User: How does a binder grip a surface where exposed aromatic rings lie between a glycine-rich loop and positively charged side chains? The site is on the Smr domain of the endonuclease MutS2 from Thermotoga maritima.

Target: IDIRGMTVEEAEPVVKKFIDDLMMNGISKGYIIHGKGTGKLASGVWEILRKDKRVVSFRFGTPSEGGTGVTVVEVK

Starting minibinder: SPEEVEAELEEIFEMMLKVIRNMNPGGRIDRAESRRRFYRAYRENPEEPIAEVLFRVRKPDGSETRVPMPFAKPPR

Predicted complex (target, then binder):
Amino acid sequence: IDIRGMTVEEAEPVVKKFIDDLMMNGISKGYIIHGKGTGKLASGVWEILRKDKRVVSFRFGTPSEGGTGVTVVEVK
Amino acid sequence: SPEEVEAELEEIFEMMLKVIRNMNPGGRIDRAESRRRFYRAYRENPEEPIAEVLFRVRKPDGSETRVPMPFAKPPR
């Protein structure tokens, strides 16, 4: 999903729904495009994912995945 | 190439610092120590594709928190 331009408040329900959708469709890996900037949106995403019990792991993307402007999340 | 790997590592490190600072407003991070920890995490366990570095954040109240930050190791 692409959440660039959102505030963290706007992004939170979108990210949570995205995780729910991955789980419902049996998809184990998702890509969250947040951008670089000051890192505010990225940090908001990381706080959301760190708290979510369904998330196995997450990390910034490799260059082919979009680099540090993308978070790659793995779910059960 | 070594130059491309180092450039990618620097990008990851700088973005991680932004994220940690946003997650810990007012917190202080020793940049030189954090860089040493980051590169150590990259070098350790060379067969592992994902590394994790512990950043130490000194809060304004004098307490210290440790923030684990995973990252994908650059190839080569």

Model: It has to cover the rings while accommodating the polar groups around them. The starting design lays its first helix across the site, with its second strand alongside. All structures and binding effects here are computed, not measured. Each variant edits the binder and is compared with the reference, the best design so far.

User: What about V67E/P70Q? On the second strand, V67 grazes target R50 and P70 rests on target W46.

Model: Predicted binding is stronger, and this becomes the reference. E67 forms a salt bridge with target R50, while Q70 only brushes target W46 and S57 through F60. The charge pair is a plausible cause, though neither edit is tested alone.

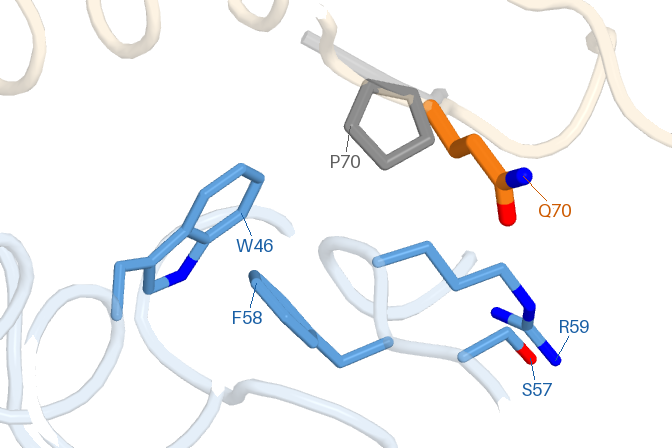
P70Q near target W46, S57, F58 and R59, with the old side chain gray, the new one orange and target residues blue. Dashes in these pictures mark polar contacts in a single prediction; the text goes by what most predictions agree on, which may be fewer bonds.

User: And M16L/L17I/L54S? In the first helix, M16 touches target F60. Its neighbor L17 and first-strand L54 have no steady target contact.

Model: The set is predicted to be beneficial and is carried forward. L16 reaches both target W46 and F60, while I17 and S54 stay off the interface. Branched leucine may fit the two rings better, but the other edits could contribute.

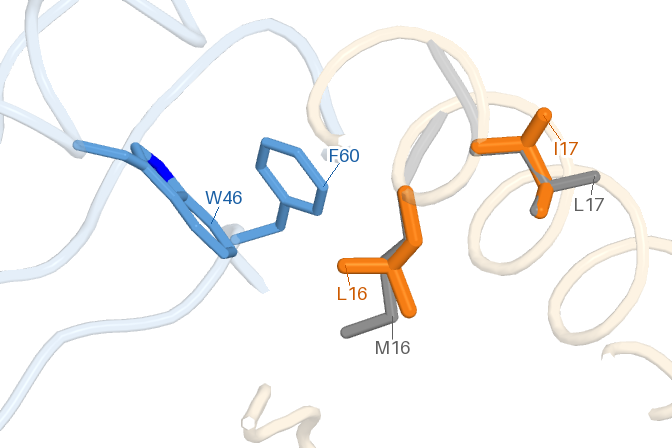
M16L and L17I with target W46 and F60.

User: What does I12T/N22L/R28E do? In the helix, I12 grazes target T68, and N22 hydrogen-bonds to the backbone of target T38 and G39 and touches S43. Binder R28 sits in a loop with no steady target contact.

Model: It is predicted to impair binding, so the reference stays. L22 lies against target G39, K40 and S43, but its side chain cannot make hydrogen bonds, which may be the cost. T12 and E28 change little in contacts. Elsewhere, binder M23 gains contact with target W46, and binder I50 with target R59.

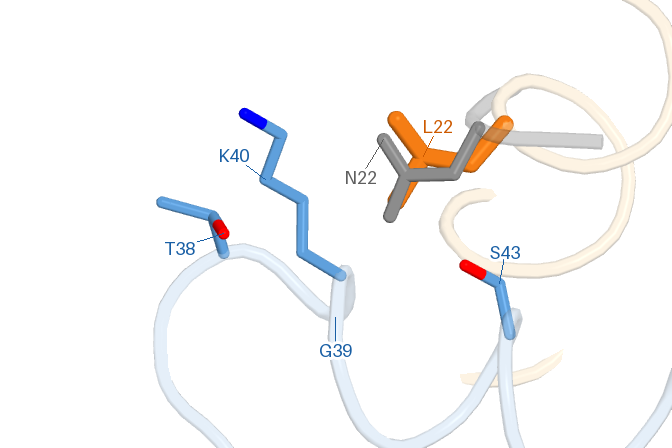
N22L with target T38, G39, K40 and S43.

User: What about just I12T/N22L, replacing the same light contact and hydrogen bonds?

Model: Predicted binding is weaker than the reference's, and the pair is dropped. The same new contacts appear, and binder M23 leaves target S43. R28E is therefore not needed for the loss, but the effects of T12 and L22 remain entangled.

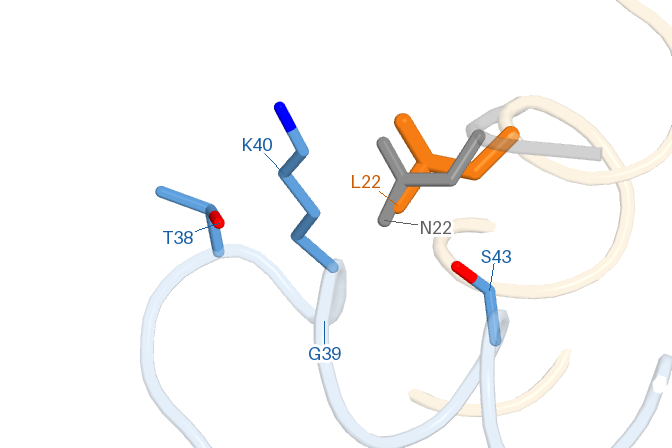
N22L beside target T38, G39, K40 and S43.

User: How does K18G/N22K fare? K18 hydrogen-bonds to the backbone of target G37 and touches T38, and binder N22 bonds to the same loop.

Model: Predicted binding is much weaker, so neither edit is kept. G18 has no steady contact, and K22 touches target T38, G39, K40 and S43 without the hydrogen bonds. Binder E8 and M23 lose target P63 and S43 respectively, though binder I50 gains target R59. Releasing the loop probably matters, and glycine may also loosen the helix.

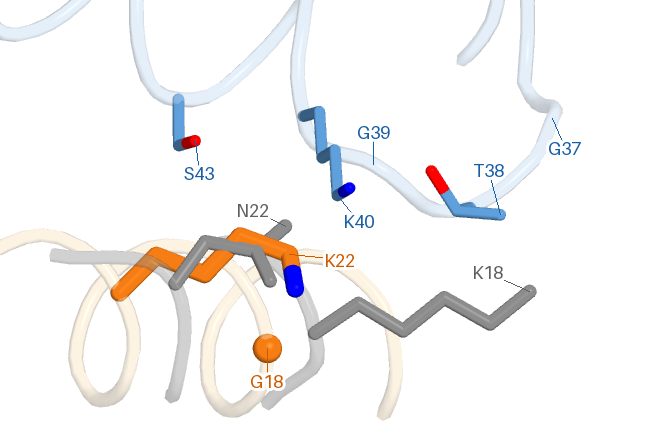
K18G and N22K with target G37 through K40 and S43.

User: And L16R/P68V? L16 covers target W46 and F60, while second-strand P68 has no steady partner on the target.

Model: This is predicted to be very harmful and is discarded. The binder cannot be placed reliably, so new contacts are unknown. Burying a charge where leucine covers the rings is a likely problem, though losing the proline could also matter.

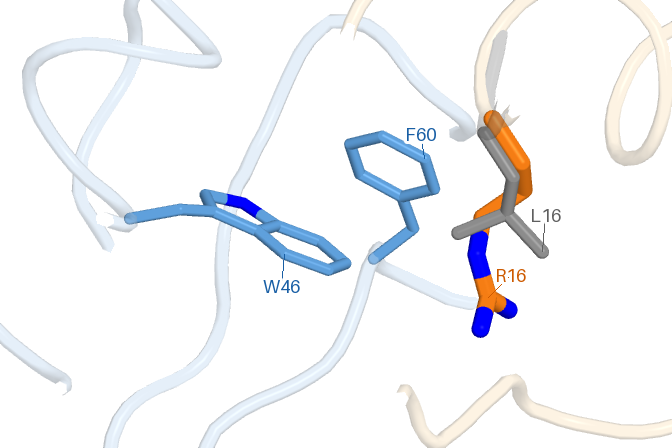
L16R with target W46 and F60.

User: What happens with E11L/M15I in the helix? E11 makes a salt bridge with target K36 and a hydrogen bond to target T68. M15 lies against target K36, F60 and T68.

Model: The pair is predicted to be strongly deleterious, and the reference stands. No dependable arrangement emerges. Leucine cannot replace glutamate's polar interactions, and isoleucine may lack methionine's flexible reach. Either could be responsible.

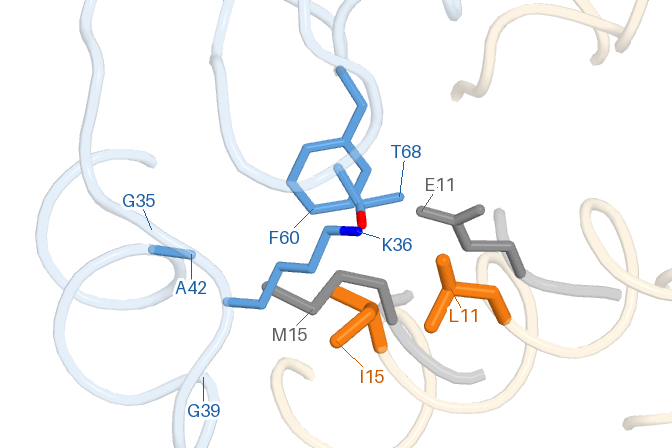
E11L and M15I near target K36, F60 and T68.

User: What about E6L/I20A/R76Q? E6 and I20 are in the first helix and R76 ends the chain. None steadily touches the target.

Model: These edits are predicted to improve binding and enter the reference. The new residues also stay off the interface. Binder M23 gains target W46, and binder K18 loses its packing against target T38, but these contacts do not clearly explain the gain.

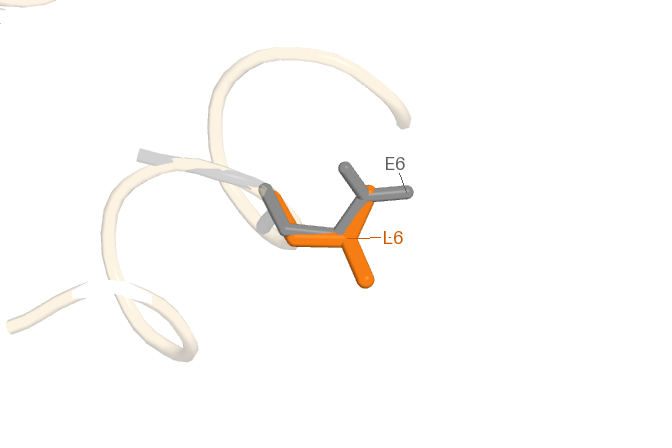
E6L, with no target residue close enough to be drawn.

User: And V19D/E67Q? Helix residue V19 nestles against target A42, S43 and W46, and E67 pairs with target R50.

Model: Predicted binding is far weaker, and the variant is set aside. The binder sits differently, with D19 touching target W46 and taking over the salt bridge to target R50, while Q67 has no steady contact. Aspartate probably suits valine's snug site poorly, although losing E67 may also drive the shift.

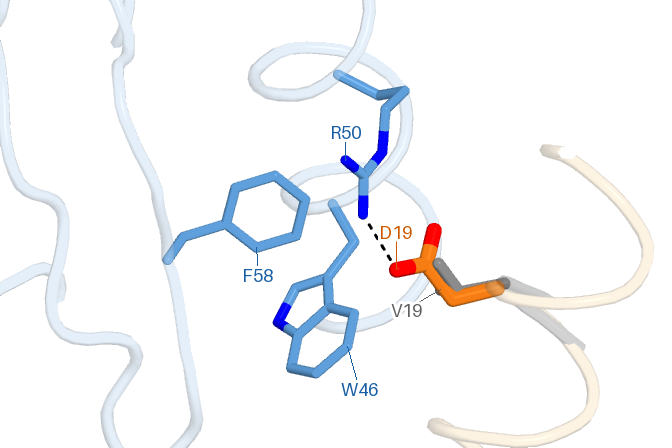
V19D with target W46, R50 and F58, the old binder laid onto the new pose.

User: How about M15Q/M23H? M15 touches target K36, F60 and T68. Farther along the helix, M23 touches target S43, W46, E47 and R50.

Model: This is predicted to impair binding greatly and is not kept. H23 hydrogen-bonds to target E47, R50 and the S43 backbone but leaves W46. Q15 loses target K36, and binder V19 loses target A42. New hydrogen bonds, which must compete with water, apparently do not repay the lost nonpolar packing.

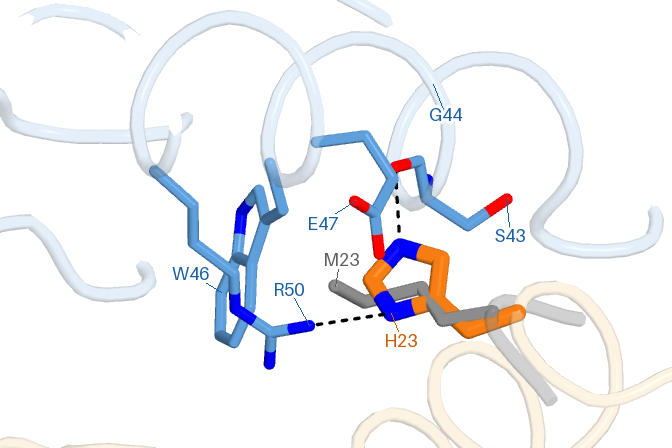
M23H with target S43, G44, W46, E47 and R50.

User: What does L6E/Q76R do? It restores two starting residues at positions with no steady target contact.

Model: The reversal is predicted to be harmful, so L6 and Q76 stay. Neither restored residue gains a steady contact. At least one of these positions evidently matters, for reasons the contacts do not reveal.

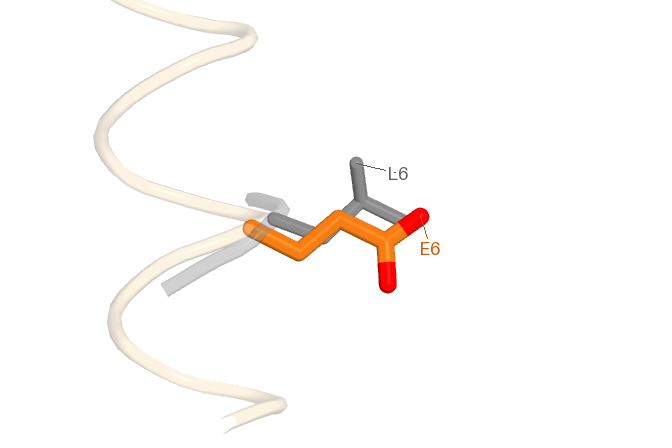
L6E, with no target residue near enough to show.

User: And N22L/I50E? N22 now hydrogen-bonds to target S43 as well as the T38 and G39 backbone. On the first strand, I50 grazes target R59.

Model: Together they are predicted to be helpful, giving a new reference. Binder E50 forms a salt bridge with target R59, L22 lies against target G39, K40 and S43, and binder K18 gains packing with target T38 and G39. Since N22L also appears in two losing variants, the salt bridge may outweigh a cost of leucine, or I12T may cause those earlier losses.

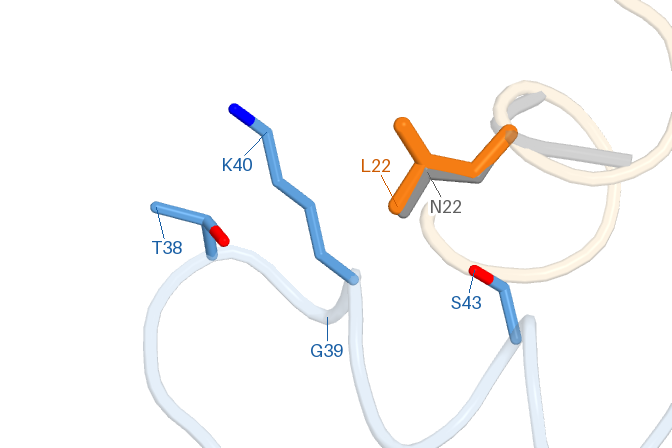
N22L alongside target T38, G39, K40 and S43.

User: What about E8A/L16Q/L22F, all in the helix? E8 touches target P63, L16 covers target W46 and F60, and L22 meets target G39, K40 and S43.

Model: Predicted binding is much weaker, leaving the reference unchanged. The placement is too uncertain to read contacts. Glutamine may be too polar for the rings, phenylalanine too bulky beside the loop, or alanine too short to reach target P63.

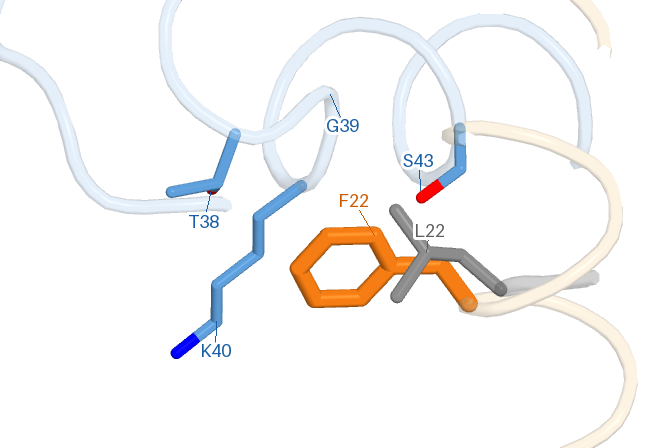
L22F with target T38, G39, K40 and S43.

User: How does V19F/E50S/F71R fare? V19 sits against target A42, S43 and W46. Binder E50 pairs with target R59, which second-strand F71 grazes.

Model: It is predicted to be highly deleterious and is dropped. There is no reliable bound arrangement. Phenylalanine may overfill valine's space, serine cannot keep the salt bridge, and R71 could repel target R59, but their shares cannot be separated.

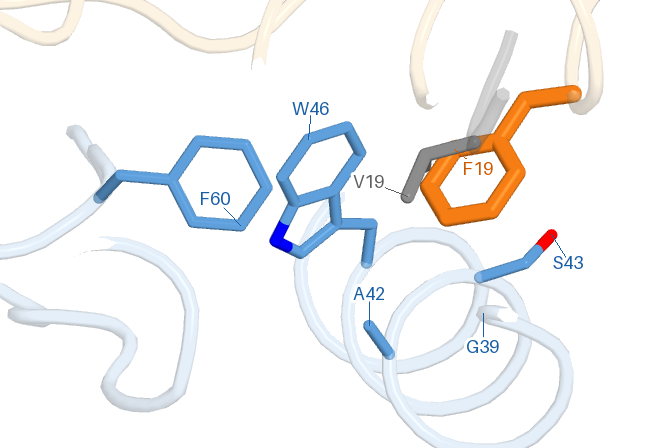
V19F with target G39, A42, S43, W46 and F60.

User: And M15L/L16W/Q70E? M15 contacts target K36, F60 and T68, L16 contacts target W46 and F60, and Q70 brushes target W46, F58 and R59.

Model: These edits are predicted to impair binding severely, so the reference holds. The complex is too uncertain to assign contacts. Both helix positions remain hydrophobic, which suggests that size and shape matter too, though the added charge at E70 may contribute.

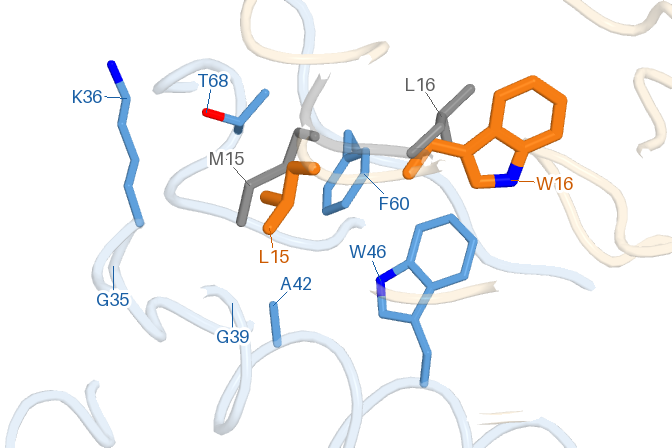
M15L and L16W near target K36, W46, F60 and T68.

User: What about K18N/E50S? K18 bonds to the backbone of target G37 and lies along T38 and G39, while binder E50 pairs with target R59.

Model: Predicted binding is far weaker, and neither edit is retained. N18 only grazes target T38 and S50 has no steady contact, although binder M15 gains target G39. The shorter side chains probably give up two polar anchors at once.

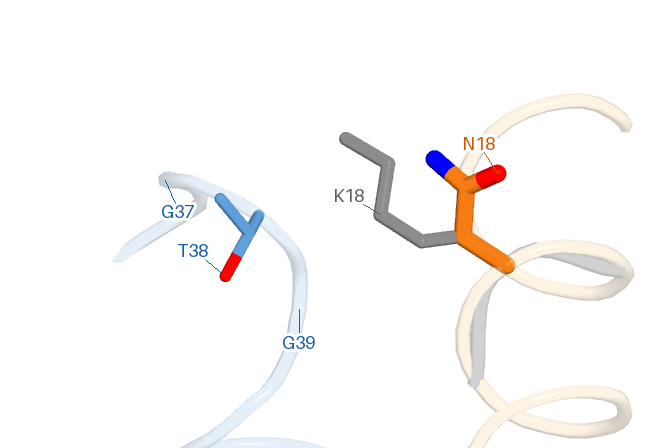
K18N with target G37, T38 and G39.

User: Which design is best overall?

Model: It carries E6L/M16L/L17I/I20A/N22L/I50E/L54S/V67E/P70Q/R76Q. Its predicted binding is much stronger than the starting design's, and its interface is modelled with confidence.

Final design: SPEEVLAELEEIFEMLIKVARLMNPGGRIDRAESRRRFYRAYRENPEEPEAEVSFRVRKPDGSETREPMQFAKPPQ

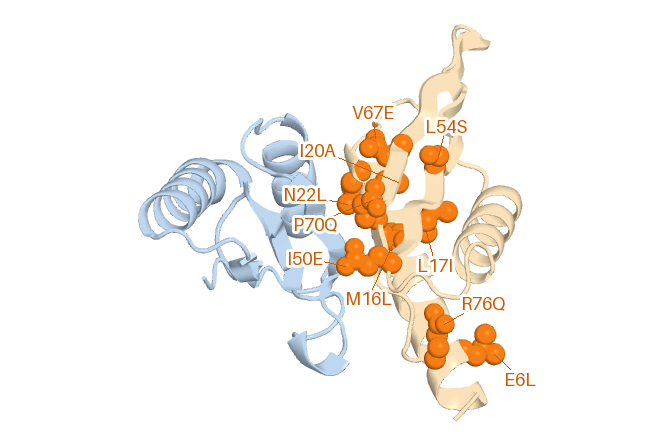
The final complex, with the target pale blue, the binder pale orange and side chains that differ from the start as orange spheres.

User: What does this target want from a binder?

Model: The predictions favor a helix with a face of moderately sized nonpolar side chains. Binder M15, L16, V19 and M23 cover target F60, W46 and their neighbors, with binder M69 also on W46. At binder position 22, both asparagine and leucine appear in favored designs.

Around that core, they favor long charged side chains with specific partners: binder E11 with target K36 and T68, binder K18 with the target G37 backbone, binder E50 with target R59, and binder E67 with target R50.

They disfavor variants that put charged, polar or large aromatic residues in the nonpolar core, or that remove the surrounding anchors. Because the edits come in groups, this overall pattern is better supported than any single substitution.